Designing a minibinder for an L1 transposable element RRM domain-containing protein

The starting design is a 94-residue helical minibinder. Its third helix lies along a helix of the target, an L1 transposable element RRM domain-containing protein from Laurasiatheria, while its other helices reach neighboring loops and strands. Every structure and binding effect here is computed, not measured.

Target sequence: MLTYIRRRLDEHSELVNKVLENIKKNQSEVKNTIREMRNSLEGLNSRVEDTEEHISALDERLEEITQAEQKKEKRIRYNENSLKELWDNITHANICIIGVSEGEERDKGAENLFEEIIYENFPNLRKEIDIQVQEAQRAPNKINPKRPTPRHIIIKLSKIKDKERILKAARERPQVTYKGKPIRLSADFSAKTVQARREWHDIFKVLKGKNLQPRICYPSRLSFRMEGEIKSFSDKQKLKEFITKKPVL

Starting design: SFEEEYTYEIYIYEEAIDEAYEKFKKTGDLEFLKESIKYLRALQDIMLSNEGLRKLFIALYFLKQAGDEELLEEGKEIFREYSSDSDIEVLANQ

Folding the sequences together gives this model.
Amino acid sequence: MLTYIRRRLDEHSELVNKVLENIKKNQSEVKNTIREMRNSLEGLNSRVEDTEEHISALDERLEEITQAEQKKEKRIRYNENSLKELWDNITHANICIIGVSEGEERDKGAENLFEEIIYENFPNLRKEIDIQVQEAQRAPNKINPKRPTPRHIIIKLSKIKDKERILKAARERPQVTYKGKPIRLSADFSAKTVQARREWHDIFKVLKGKNLQPRICYPSRLSFRMEGEIKSFSDKQKLKEFITKKPVL
Amino acid sequence: SFEEEYTYEIYIYEEAIDEAYEKFKKTGDLEFLKESIKYLRALQDIMLSNEGLRKLFIALYFLKQAGDEELLEEGKEIFREYSSDSDIEVLANQ
């Protein structure tokens, strides 16, 4: 009896020792795996740090490039604005004559032709102001034989006030003529600017009804008088924002 | 009339000119300025307004600063067809 029991206890103890040895082996394998993972993590951290330094250097360079581009854009816009003002000051006093047949200016010149138009259509204005013409010419200088309409005649006046009076007088007549034939007097606007000026029309009517003395100014600005100040807008969206802040309008 | 029939086409060219010119102003890249001048030349055969001439005048300034002699001379040819003697004098002072 005792020999059988002791043999069974030895067999059980040997089995338990084999299980414990397997557990110790597995723990050793896990420790080795963790150590390998730690070493891999240290290598990865070093690569991340190197990458972060490279990204930081690229960010600094990108900032330098961005600032240089912004300075360049600002300089271009400043020069452009100065040139726009110069051009507008030179050409703002121009009148465009539309619909005069080619060659009508041949004998006496385009300046005399303009004087004849004023005499024919605005005799009272002729008496009131001394219209000083600086230059008068067809534009462009070349005749395009494919063009079915006459070239415009550009009249450069010395005084913008004289341009404004002449164009106002032309708008008040049902028709402006030269030798009895219909013509048009106009400011020399682009198609885009003509459209923009037309789009102010509804707002102009509202402001005029409110007695705010609205004006559509060159080239496409809406101005009006409010609280003793003149307010001026080049963009409908900016005017809408102003009106939103002033709900009385 | 001819001008009425081409009003939409003129508008399209003027939009393209403005878009290319804005890209030039934002980047300083002369390729956009060259593109704007191409459209100005195309519009010349139809109708070029004072505002179109202003854009060309400004473009000529930047082409002169950049030293692009070929495109500068091309733009000058367009400009001479529309400029008066007083406008030429102002350009000489730039």

At the center, binder L53, R54, F57, I58 and Y61 cover a patch formed by target L83, K84 and W87, with polar contacts around it. Replacements always refer to the binder, and each design is built on and compared with the baseline, the best design so far.

Design 1. Binder E3, in the first helix, has no steady contact with the target. Is E3Q a predicted upgrade over the baseline?

Result: No, it is a large downgrade, with no reliable pose. Losing a negative charge might matter against this lysine- and arginine-rich target, but the contacts do not explain the drop.

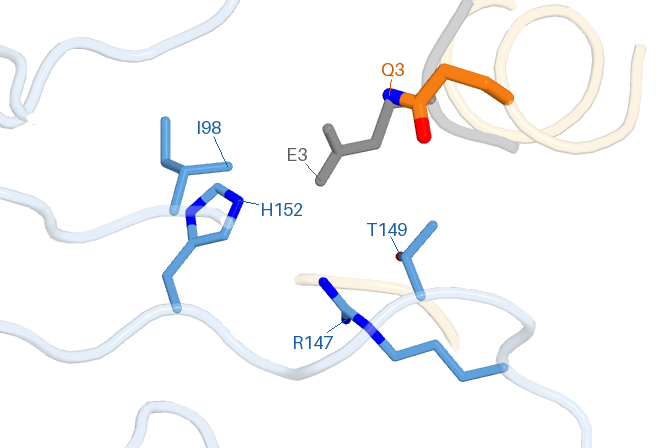
E3Q near target I98, R147, T149 and H152, with the old side chain gray, the new one orange and target residues blue. Each close-up shows one of several predicted models, with close polar atoms joined by dashes; some don't hold up in repeat predictions, and the text doesn't count them.

Design 2. Binder S49, in a loop, rests on target S190, and binder Y82, in the fourth helix, on target A139 and P140. If the baseline acquires S49R and Y82R, which way does predicted binding move?

Result: Sharply downward, and the binder cannot be placed with confidence. Long, positive side chains may suit these small, uncharged neighbors poorly, though either replacement could be responsible.

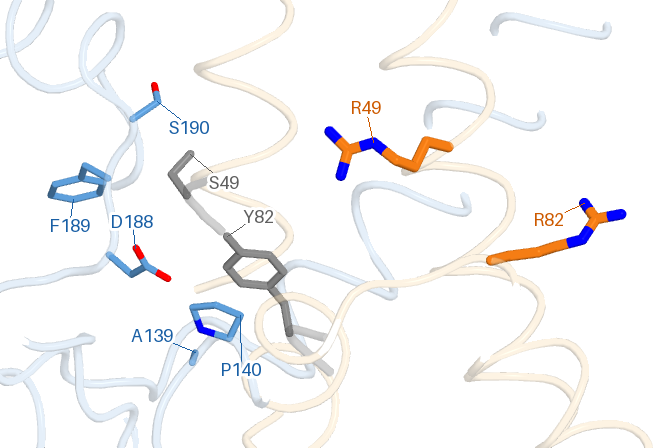
S49R and Y82R overlaid on the baseline pose, with target A139, P140, D188, F189 and S190.

Design 3. Binder F57 packs against target L83 and W87. Determine whether predicted binding rises after F57K.

Result: No, it falls steeply, leaving no credible pose. Lysine probably fails because it puts a charge where a ring covered hydrophobic surface.

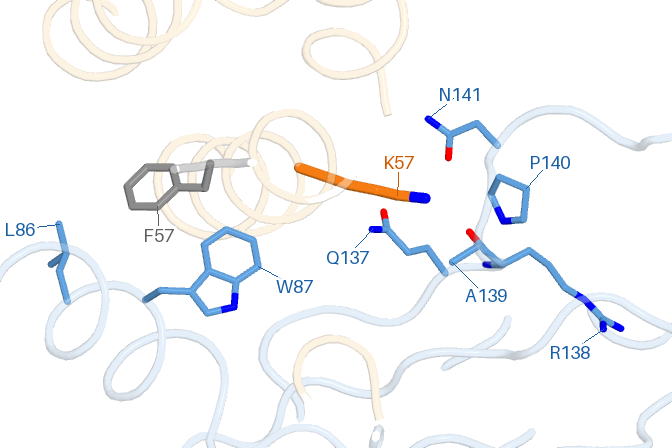
F57K overlaid on the baseline pose, with target L86, W87 and Q137 through N141.

Design 4. Binder R54 lies against target K84 and W87 and forms a salt bridge with D88. Binder F62, in the same helix, touches target I76 and N79. Are R54I and F62L together a predicted gain, loss or wash?

Result: A large loss, with the binder's placement uncertain. Both side chains become shorter and may no longer reach their partners, but this pair cannot separate their effects.

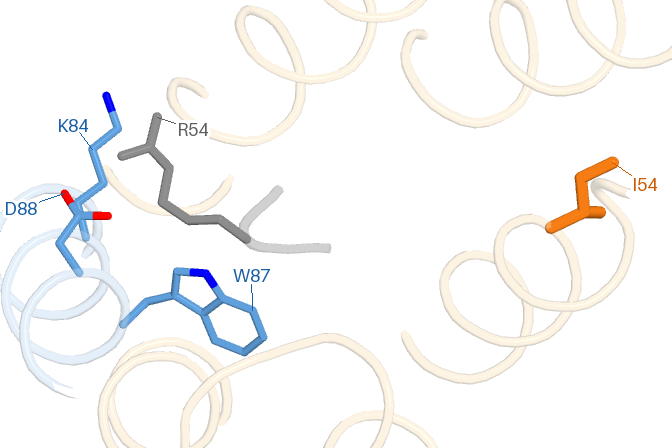
R54I overlaid on the baseline pose, with target K84, W87 and D88.

Design 5. Does F62L alone, replacing the ring beside target I76 and N79, improve predicted recognition?

Result: No, recognition worsens greatly, and no dependable pose emerges. Leucine is also hydrophobic, so the ring's size or shape likely matters. This replacement could account for design 4, leaving R54I unjudged.

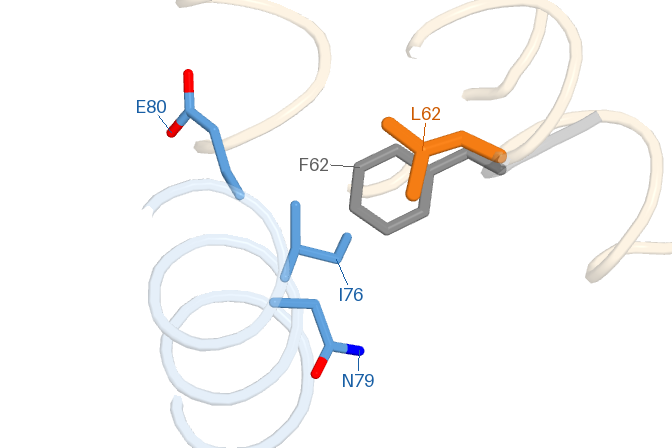
F62L overlaid on the baseline pose, with target I76, N79 and E80.

Design 6. Binder R80, in the fourth helix, hydrogen-bonds through its backbone to target N141. Is R80Q a predicted upgrade?

Result: No, it is a downgrade. Glutamine keeps that backbone bond, so the contacts offer no explanation.

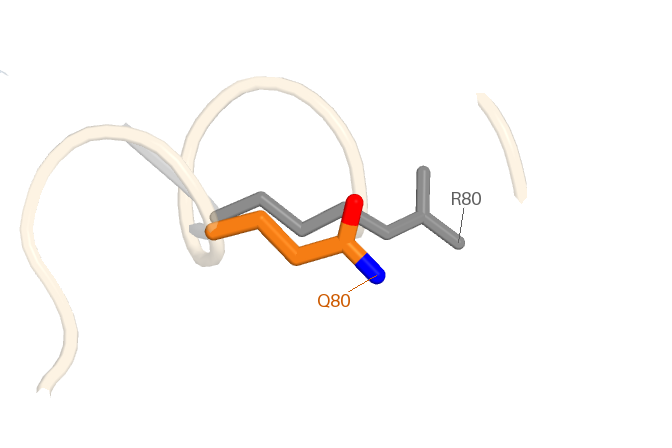
R80Q, with no target residue close enough to be drawn.

Design 7. Binder R54 packs against target K84 and W87 and pairs with D88. If the baseline acquires R54M, which way does predicted binding move?

Result: Upward, and R54M enters the baseline. Methionine gives up the salt bridge but keeps the packing. Its flexible, uncharged chain plausibly suits the tryptophan without placing a positive charge beside target K84. Elsewhere, binder F57 gains target L86, binder Y6 meets target P148 and binder Y21 hydrogen-bonds to target E80, while the first helix loses contacts with target K192.

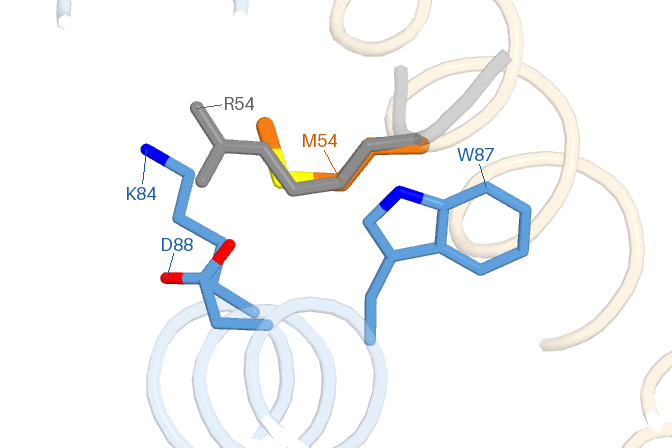
R54M with target K84, W87 and D88.

Design 8. In the first helix, binder E22 forms a salt bridge with target R77, and binder F24 touches target I76. Determine whether predicted binding rises after E22M and F24G.

Result: No, it falls. Neither new residue holds a steady contact, and the pose shifts, bringing binder F2 onto target G99, P182 and I183. The lost charge pair, the lost ring or glycine's tendency to loosen helices could each contribute.

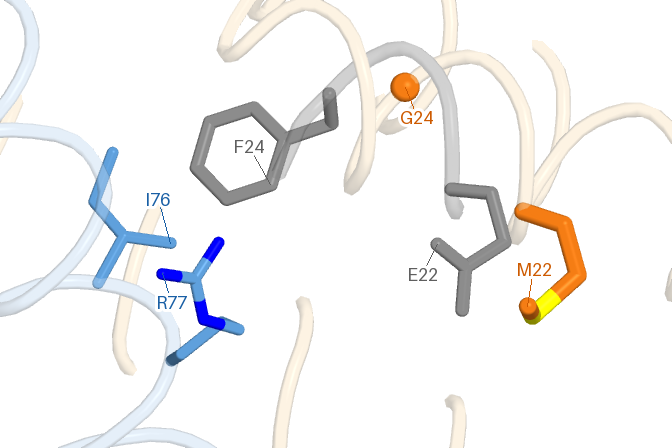
E22M and F24G with target I76 and R77.

Design 9. Binder F57 now covers target L83, L86 and W87, while binder Y61 lies on target N79 and L83. Are F57Y and Y61E a predicted gain, loss or wash?

Result: A large loss, with no convincing pose. Both add polarity over a largely hydrophobic patch, a plausible cause that cannot yet be assigned to either.

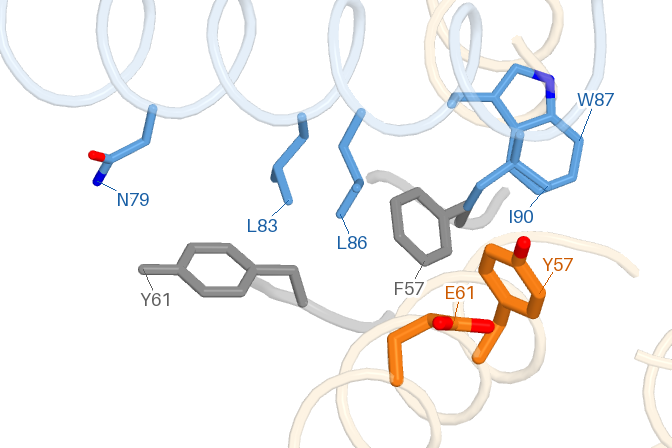
F57Y and Y61E overlaid on the baseline pose, with target N79, L83, L86, W87 and I90.

Design 10. Binder N50, opening the third helix, hydrogen-bonds to target W87 and touches D188. Binder S84, in a loop, hydrogen-bonds to target E135. Do N50S and S84A improve predicted recognition?

Result: No, recognition worsens. The pose shifts and both hydrogen bonds disappear. Binder S50 still touches target D188, while binder A84 packs against target Q137 and I154 and bonds to Q137 through its backbone. These contacts apparently fail to compensate.

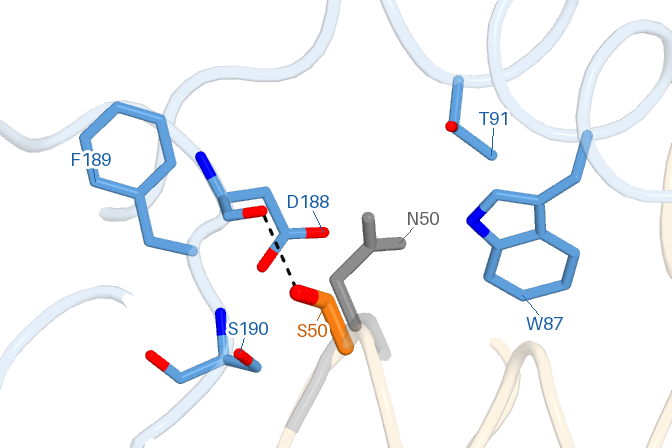
N50S with target W87, T91, D188, F189 and S190.

Design 11. Is Y61E alone, replacing the ring on target N79 and L83, a predicted upgrade?

Result: No, it is a large downgrade, with no trustworthy placement. A carboxylate is probably poor cover for target L83. This could explain design 9, so the effect of F57Y remains unknown.

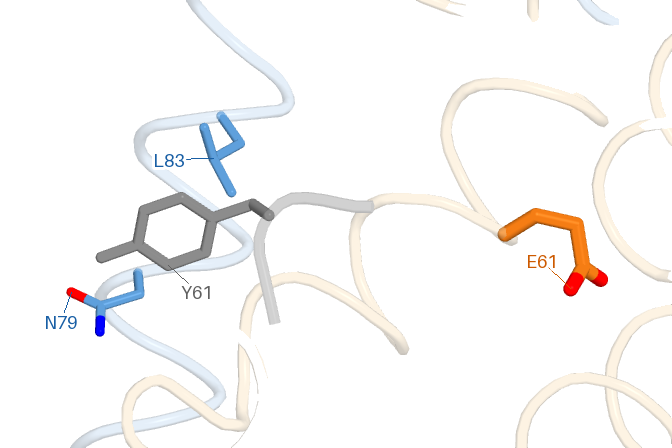
Y61E overlaid on the baseline pose, with target N79 and L83.

Design 12. Binder M47, in a loop, packs against target H152, and binder E51, in the third helix, only grazes target A191. If the baseline acquires M47D and E51K, which way does predicted binding move?

Result: Far downward, and the pose is left unresolved. Removing a hydrophobic side chain or reversing a charge near a basic surface could be to blame; neither is tested alone.

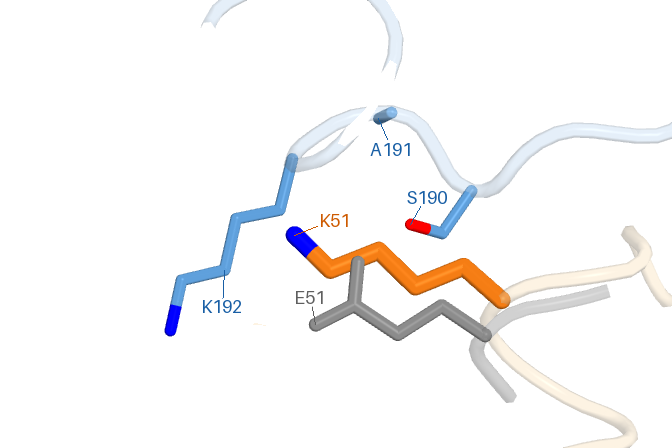
E51K overlaid on the baseline pose, with target S190, A191 and K192.

Design 13. Binder I12, in the first helix, has no steady target contact, and binder Y61 rests on target N79 and L83. Determine whether predicted binding rises after I12E and Y61W.

Result: Yes, it rises, and both join the baseline. Binder W61 keeps the same partners, E12 makes no steady contact, and binder Y6 leaves target P148. A broader ring may cover L83 better, consistent with the drop for glutamate there, but the added charge at position 12 could also help.

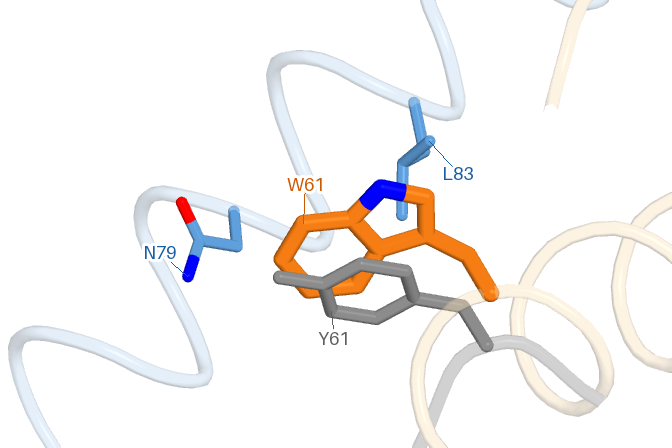
Y61W with target N79 and L83.

Design 14. Binder Q44, in the second helix, makes no lasting target contact. Is Q44L a predicted gain, loss or wash?

Result: A gain, and Q44L is carried forward. Leucine makes no lasting contact either, but the pose shifts. Binder Y11 reaches target I216, binder E14 pairs with target R197, and binder L48 meets target A139. Binder E22 loses target R77, and binder F57 loses target I90. The benefit seems indirect, perhaps arising from packing within the binder.

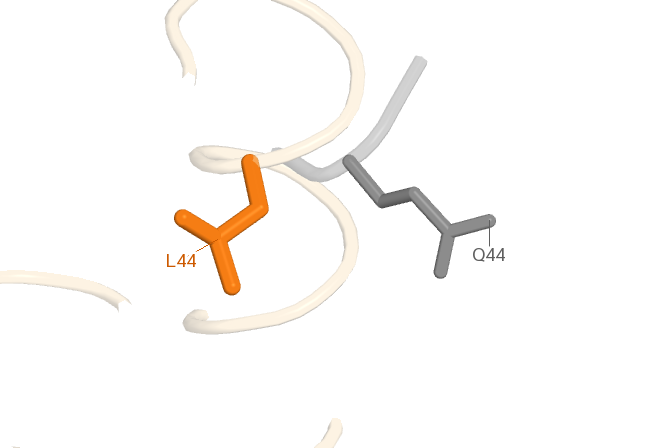
Q44L with the old binder laid onto the new pose and no target residue close enough to be drawn.

Design 15. In the current baseline, binder E3 forms a salt bridge with target R147. Does E3P improve predicted recognition?

Result: No, recognition worsens. Proline has no steady contact, and binder E14 also loses its bridge to target R197, although binder M47 now packs there. The missing charge is a plausible cause, as with E3Q, and proline may also alter the start of the helix.

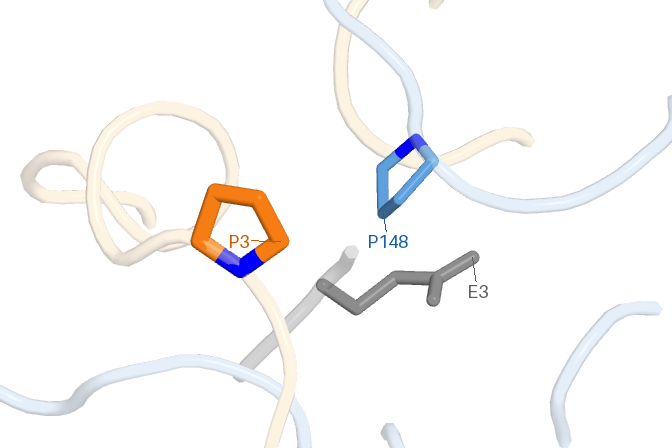
E3P with the old binder laid onto the new pose, near target P148.

The best overall is design 14, carrying I12E, Q44L, R54M and Y61W. It has a confidently modelled interface and is predicted to bind far better than the start.

Final design: SFEEEYTYEIYEYEEAIDEAYEKFKKTGDLEFLKESIKYLRALLDIMLSNEGLMKLFIALWFLKQAGDEELLEEGKEIFREYSSDSDIEVLANQ

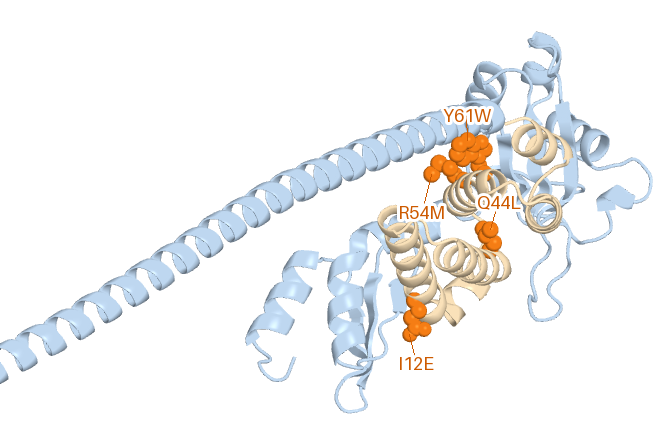
The final complex, with the target pale blue, the binder pale orange and side chains that differ from the start as orange spheres.

The predictions favor a hydrophobic third helix over target L83, K84, L86 and W87: methionine at binder position 54, phenylalanine at 57 and 62, and a large aromatic at 61. Around this core they favor keeping binder N50 and S84, which hydrogen-bond to target W87 and E135, though these were only replaced together. Leucine at 44 and arginine at 80 are preferred to glutamine despite making no steady side-chain contact.

In the final model, binder Y11 packs among target R197, H201, F204 and I216. Binder glutamates 3, 12, 14, 15 and 51 pair with target R147, K208, R197, K205 and R198, respectively, suggesting that this basic rim suits acidic partners. The predictions argue against lysine at 57, glutamate at 61, shrinking 62 to leucine and removing the charge at 3. Less certainly, since they come only from paired replacements, they also discourage new positive charges at 49, 51 and 82.